Side-chain replacements in a nanobody against human neuroglobin

A helical surface rich in glycine, alanine and serine poses a packing problem: a binder must fit closely against small side chains while accommodating the hydrophobic and polar groups between them. This site on human neuroglobin is such a surface, bordered by a charged N-terminal segment.

The target sequence was: MERPEPELIRQSWRAVSRSPLEHGTVLFARLFALEPDLLPLFQYNCRQFSSPEDCLSSPEFLDHIRKVMLVIDAAVTNVEDLSSLEEYLASLGRKHRAVGVKLSSFSTVGESLLYMLEKCLGPAFTPATRAAWSQLYGAVVQAMSRGWDGE

The starting nanobody was: EVQLVESGGGLVQPGGSLRLSCAASGFTFEIFAMSWVRQAPGKGLEWIGRILIFGGTDYNPSLESLVTISRDNSKNTLYLQMNSLRAEDTATYYCARIRYRLGSSPSYEDDYWGQGTTVTVSS

Folding the sequences together gives this model.
């Protein structure tokens, strides 16, 4: 009953973090493929995107991808003690609830993260590495879930 | 309210198989790891195993060949498959939701438990 294996997380993330926008785009392309109903939630200047392709080429959405990859990077940096991120992640959860994201959609986000890691790492994405990321992501989403407290 | 309700227990013959179910409600099931624990009469709790939010499993080594944990997120249901049952497998079986305790000594804790379902292995 231990924390995520830190070295498996760090090693796998080094590969992804060399090209964070590229890999974040893989994550979100997968997310929209798995849960298309999330696309309308991304509105900039009161406009919705007509397709995932339009969204993924938008400068405003690319900024969102960068922010998401920085949050994951912060979780990796703090993999041995996430308590410093707990309130930040709860606040992030409240922001997502406020724009209409369901907590259950973060299961789909997690699957998309694991998909992107698998595509980046290939054979190096071992079952042990997958388990370590599942544990880290589970802790992150549990902290974010406080944003839906009282629902 | 968080609720966990086990079912599928009963009397089974030695060498038999049984699948227990745990129906979850009152929380977003798919984002929580879950565990199975059992308690034989007059004994302490024995951890059986856990299943992570994306399906990975981790088992008590002494039980690994006898049990399989699975989940169906669309039905909010956790399962325990048990095979080749013996008299010593007679116990009350509980499912539990796992909370990851943040901090400098992080650990998993079982924060909500079901009422249990009793399995009796007897000829």
């Amino acid at each position: 009953m231990e924390r995520p294996e830190p070295e498996l997380i760090r090693q796998s993330w080094r590969a992804v973090s060399r090209s964070p926008l590229e890999h974040g785009t893989v994550l979100f392309a997968r997310l929209f493929a798995l849960e298309p109903d999330l696309l309308p939630l991304f509105q900039y200047n009161c406009r919705q995107f007509s397709s995932p392709e339009d969204c993924l080429s938008s400068p405003e959405f690319l900024d969102h991808i960068r922010k998401v990859m920085l949050v994951i990077d912060a979780a990796v940096t703090n993999v041995e003690d996430l308590s410093s991120l707990e309130e930040y992640l709860a606040s992030l959860g409240r922001k997502h609830r406020a724009v209409g994201v369901k907590l259950s959609s973060f299961s789909t986000v997690g699957e998309s993260l694991l998909y992107m890691l698998e595509k980046c790492l290939g054979p190096a994405f071992t079952p042990a590495t997958r388990a370590a990321w599942s544990q880290l992501y589970g802790a992150v989403v549990q902290a974010m879930s406080r944003g839906w407290d009282g629902e | 309210e968080v609720q966990l309700v086990e079912s599928g227990g009963g009397l089974v013959q030695p060498g038999g198989s049984l699948r227990l179910s745990c129906a979850a409600s009152g929380f977003t099931f798919e984002i929580f790891a879950m565990s199975w624990v059992r308690q034989a009469p007059g004994k302490g709790l024995e951890w059986i195993g856990r299943i992570l939010i994306f399906g990975g499993t981790d088992y008590n080594p002494s039980l690994e060949s006898l049990v399989t944990i699975s989940r169906d997120n669309s039905k909010n249901t956790l399962y325990l498959q048990m095979n080749s049952l013996r008299a010593e497998d007679t116990a009350t079986y509980y499912c539990a939701r796992i909370r990851y305790r943040l901090g400098s000594s992080p650990s998993y804790e079982d924060d909500y438990w079901g009422q249990g379902t009793t399995v009796t292995v007897s000829s």

All structures and effects described here were computed, not measured by experiment. Numbering is sequential along each chain and follows no antibody scheme. Each mutant was made from the best design so far, the incumbent, and compared with it.

E30K reversed the charge of a CDR1 residue that rested on target S107. The variant was predicted to bind about as tightly as the incumbent, which stayed. The lysine touched target S104 and S107, neutral residues that presumably accept either charge.

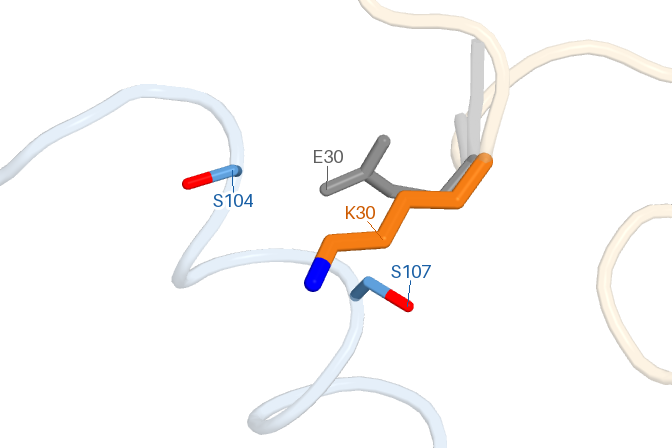
E30K beside target S104 and S107, with the old side chain gray, the new one orange and target residues blue. Each close-up shows one of several predicted models, with close polar atoms joined by dashes; some don't hold up in repeat predictions, and the text doesn't count them.

F54H altered the CDR2 ring that lay against target G110, E111, L114, S134 and Y137. The model suggested that this hindered recognition. No reliable pose emerged, but burying a polar imidazole on that patch may be costly.

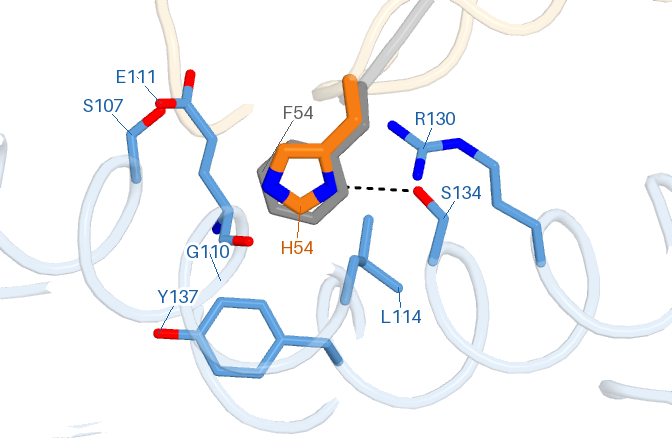
F54H with target G110, L114 and Y137.

Y100S removed a CDR3 ring that touched target P4 and A139, at a residue whose backbone hydrogen-bonded to target Q142. The modelled complex seemed more loosely bound. Its geometry was uncertain; since serine could still offer the backbone bond, lost ring packing was the likelier cause.

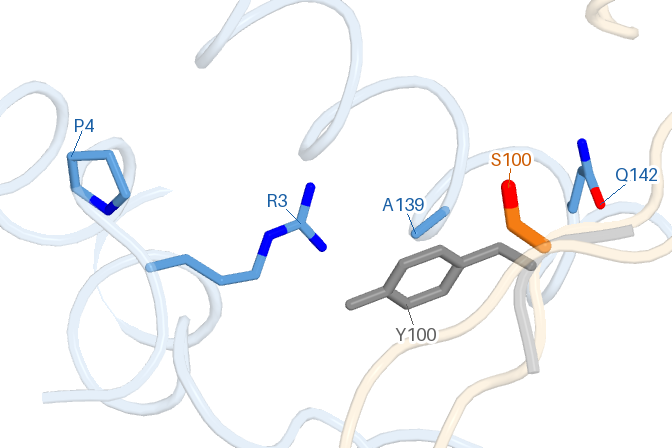
Y100S with target P4, A139 and Q142.

F54Q+Y108H replaced both the ring over target G110 and a tyrosine touching target Q135. The nanobody ended up a weaker predicted binder. It could not be placed with confidence, and although an amide may suit the F54 patch poorly, either replacement could have been responsible.

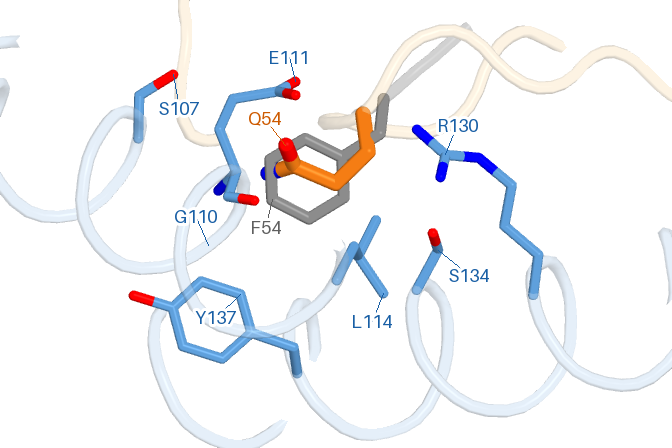
F54Q with target G110, L114 and Y137.

D110F replaced a CDR3 aspartate that had no persistent contact with the target. With it in place, the binder far outperformed the incumbent in the predictions, and D110F was carried forward. The phenylalanine made no lasting contact either, although binder Y100 now packed against target Q142. An effect on loop conformation is possible, but the contacts did not explain so large a gain.

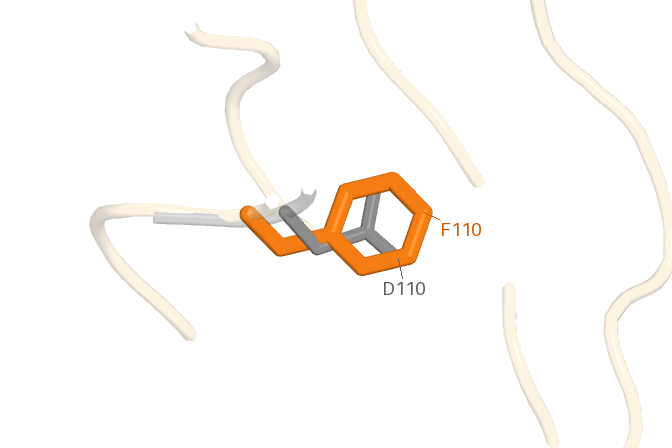
D110F, with no target residue close enough to be drawn.

F54W+Y108K enlarged residue 54, which held its helical patch and a backbone hydrogen bond to target R130, and replaced a tyrosine now touching target M1. Relative to the incumbent, the pair greatly weakened the computed association. No dependable pose was found. The indole may have been too bulky, or the lysine unwelcome near target R3.

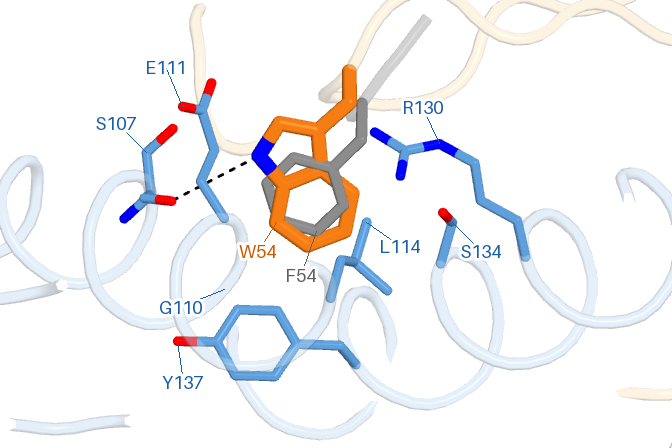
F54W with target G110, L114, R130 and Y137.

L102F+G103T changed a CDR3 leucine lying on target L82 and E86 and a glycine grazing target E80, D81 and S83. The predicted complex was probably less tightly bound than the incumbent. F102 additionally reached target S83, A139 and A143, and T103 remained peripheral, but binder P106 and Y108 lost target R3 and M1, respectively. The added bulk may have drawn the loop away from the target's N-terminus.

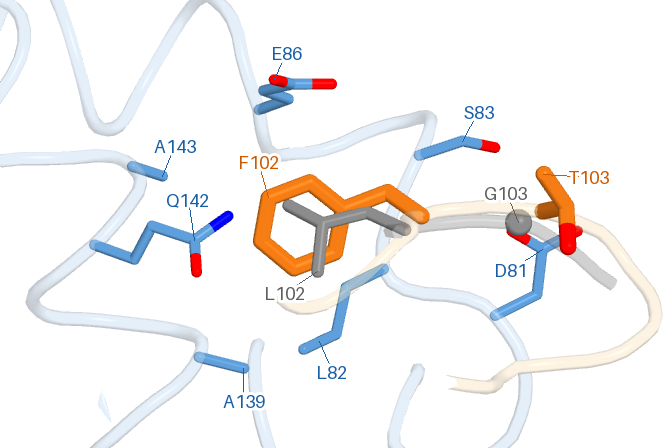
L102F+G103T with target L82, S83, E86, A139 and A143.

F54G+S107Y stripped the ring from the patch around target G110 and enlarged a CDR3 serine that had no stable contact. The model indicated enhanced recognition, and this mutant became the incumbent. G54 kept only the backbone bond to target R130, while Y107 spread across target E2, R3, P4 and Q135. The tyrosine's packing plausibly outweighed the missing phenyl ring, though neither replacement was tested alone.

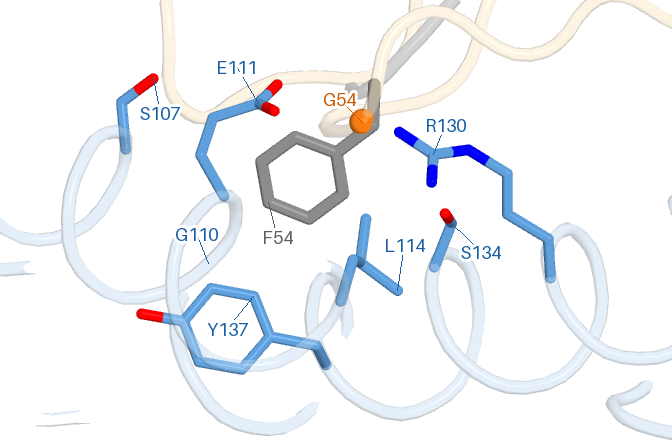
F54G with target G110, L114, R130 and Y137.

I31L+P106D changed a CDR1 isoleucine seated on target L103, S107 and V141, and a CDR3 proline then without a regular partner. The computed complex seemed far more loosely bound. It gave no trustworthy pose. Leucine's different branching might have spoiled the fit, or aspartate might have unsettled CDR3.

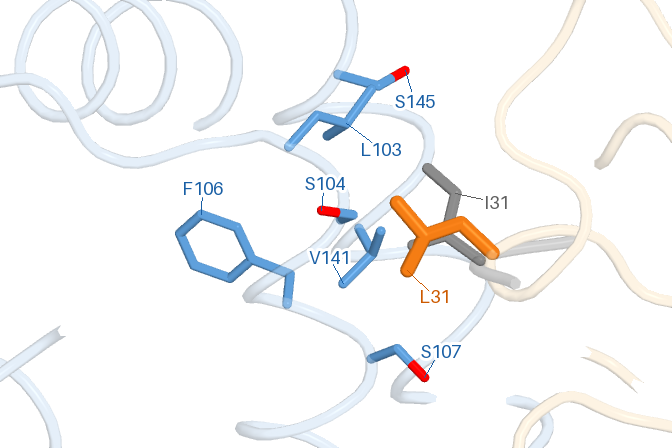
I31L with target L103, S107 and V141.

P106Y+Y107V replaced the same proline and the tyrosine covering target E2, R3, P4 and Q135. The nanobody ended up with predicted binding much like the incumbent's, and was not kept. V107 only brushed the target, but Y106 packed against target R3, E5, P6 and V79, hydrogen-bonding to R3 and the V79 backbone. One tyrosine apparently compensated for the other, perhaps helped by new backbone bonds from binder L102 to target L82 and S83.

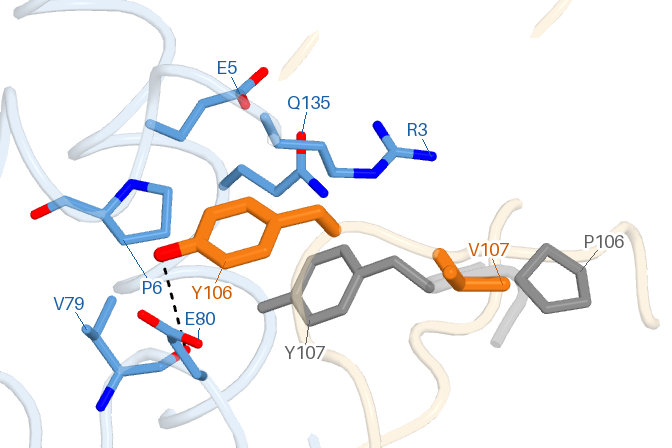
P106Y+Y107V near target R3, E5, P6, V79 and Q135, with the old binder laid onto the new pose.

P106L changed that unengaged proline alone. With leucine in place, the binder roughly matched the incumbent in the model, so proline stayed. L106 packed against target Q135 and made a backbone hydrogen bond to it, while binder S104 lost its bond to target R3 and binder Y107 left target E2. The gains and losses seemed to cancel.

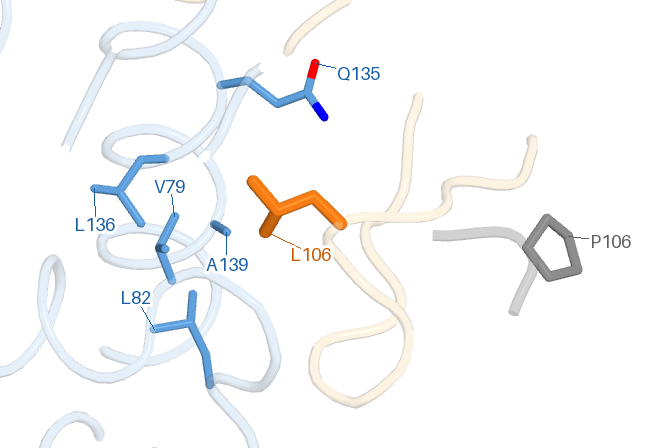
P106L near target Q135 and L136, with the old binder laid onto the new pose.

I98H+G103H replaced two marginal CDR3 residues, the isoleucine skimming target Q142 and the glycine target D81 and S83. The pair weakened the predicted association relative to the incumbent. Neither histidine engaged firmly, and binder Y107 lost target E2 and R3. Target R3 instead formed a salt bridge with binder D58, close to the like charge of binder R50, which may have been a poor exchange.

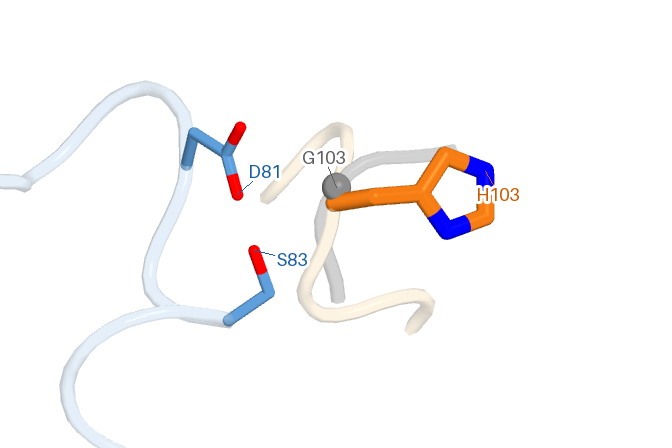
G103H with target D81 and S83.

I53M+G54F changed a CDR2 isoleucine touching target S134 and Y137, and restored the ring where glycine had offered only a backbone bond to target R130. This complex was predicted to be tighter than the incumbent, and both replacements were retained. M53 lay against target S107 and Y137, and F54 covered target S107, G110, E111, L114, S134 and Y137. Glycine leaves room on a helix for a flat ring, so refilling the space over G110 probably helped, though methionine's share could not be separated.

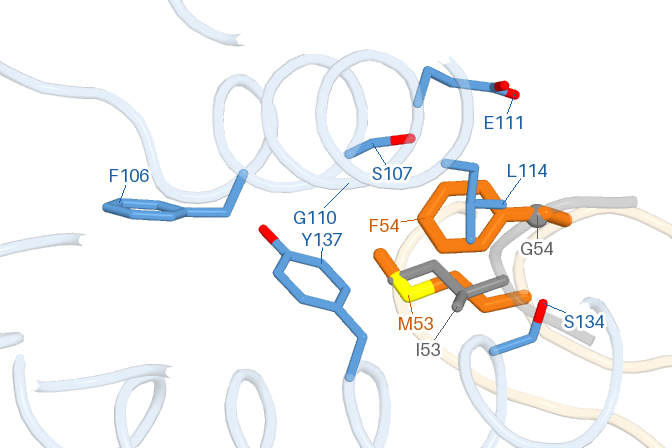
I53M+G54F with target S107, G110, L114, S134 and Y137.

M53L+S104D exchanged the methionine on target S107 and Y137 and a CDR3 serine that no longer held a steady contact. The model suggested essentially unchanged recognition, and the incumbent stood. L53 touched target Y137 and G138, while D104 stayed unengaged. Position 53 appeared able to meet Y137 with several hydrophobic shapes.

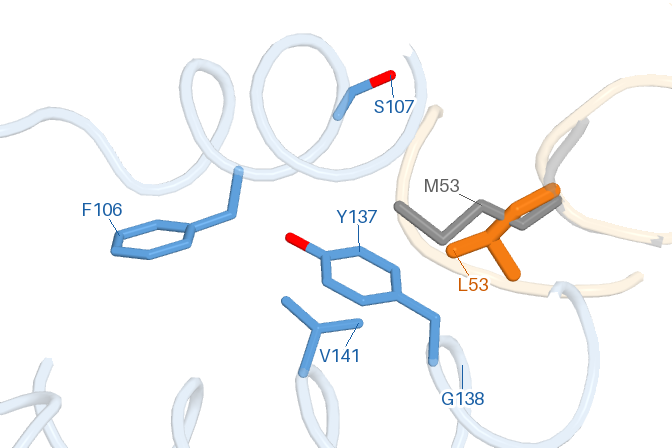
M53L with target S107, Y137 and G138.

I31S+P106K shortened the isoleucine on target L103 and V141 and put a positive charge in place of the free proline. The modelled complex looked much more loosely bound. S31 scarcely reached its neighbors, and K106 lay against target R3, P4 and P6. Lost hydrophobic packing and repulsion from R3 could both have contributed.

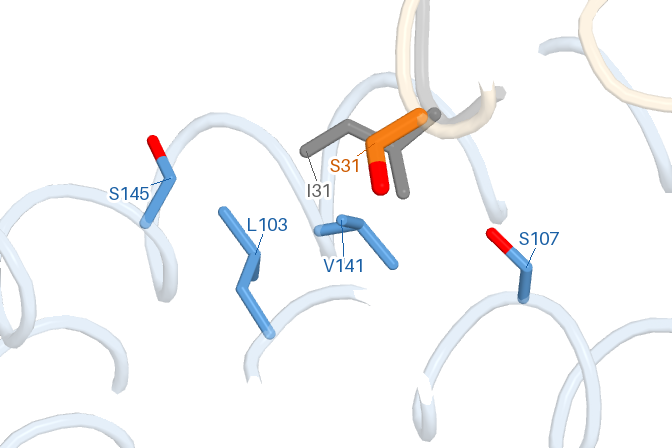
I31S with target L103, S107 and V141.

Y100N+L102Y replaced the tyrosine on target G138, A139 and Q142 and the leucine on target L82 and E86. The result was a far weaker binder by prediction. N100 kept the backbone bond to target Q142 and added a bond to the backbone of target Q135, but lost the ring's packing, while Y102 moved to target I9, V79, Q135 and L136. These new contacts apparently could not substitute for the original fit.

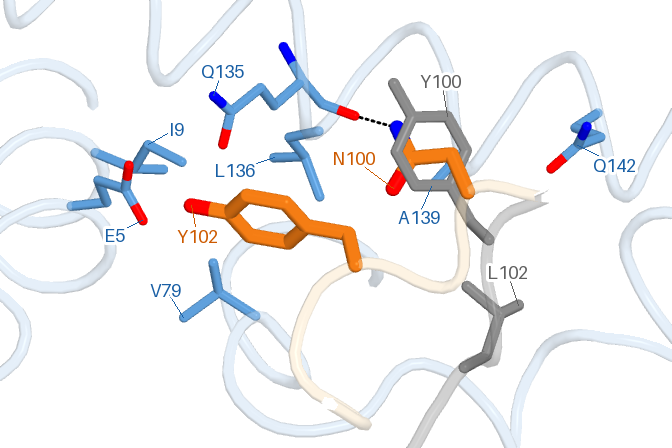
Y100N+L102Y near target I9, V79, Q135 and Q142, with the old binder laid onto the new pose.

I31N+Y100N put amides in place of the isoleucine on target L103 and V141 and the tyrosine on target G138, A139 and Q142. With both in place, the binder fell far short of the incumbent in the predictions. No convincing pose remained, consistent with losing nonpolar packing in CDR1 and CDR3 together.

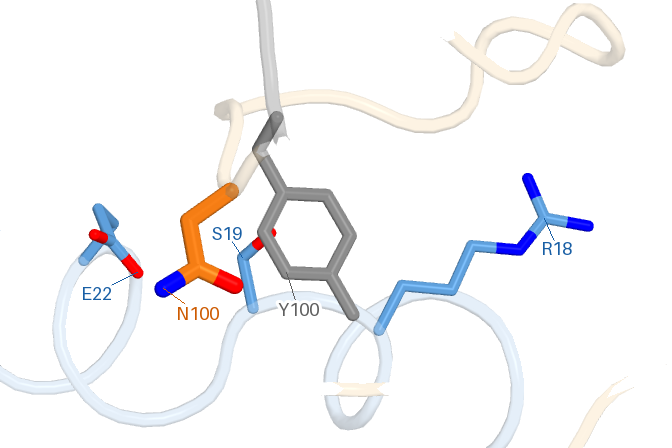
Y100N, drawn with target R18, S19 and E22.

The best design overall was I53M+S107Y+D110F, with F54 as in the start. It had a confidently modelled interface and was predicted to bind far better than the starting nanobody.

Its sequence was: EVQLVESGGGLVQPGGSLRLSCAASGFTFEIFAMSWVRQAPGKGLEWIGRILMFGGTDYNPSLESLVTISRDNSKNTLYLQMNSLRAEDTATYYCARIRYRLGSSPYYEFDYWGQGTTVTVSS

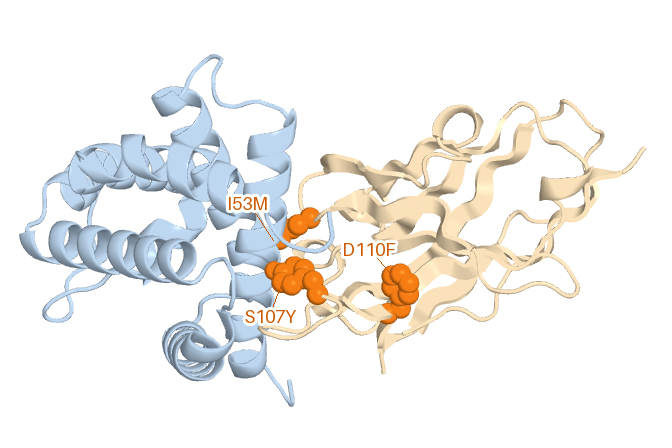
The final complex, with the target pale blue, the binder pale orange and the side chains that differ from the start as orange spheres.

The predictions favored nonpolar and aromatic side chains laid closely against the helices: binder I31 on target L103 and V141, methionine or leucine at binder 53 beside target Y137, binder F54 over target G110 and L114, binder Y100 along target G138, A139 and Q142, and binder L102 on target L82 and E86. They also favored designs with a tyrosine at binder 107, or alternatively 106, reaching the target's N-terminal segment, and a phenylalanine at binder 110, whose benefit appeared indirect. Binder position 30 tolerated either charge.

The clearest things to avoid were histidine at binder 54 and a small polar residue at 100. On the less certain evidence of paired replacements, the predictions also disfavored shrinking or reshaping binder I31, glutamine or tryptophan at 54, extra bulk at 102 and 103, and charge at 106.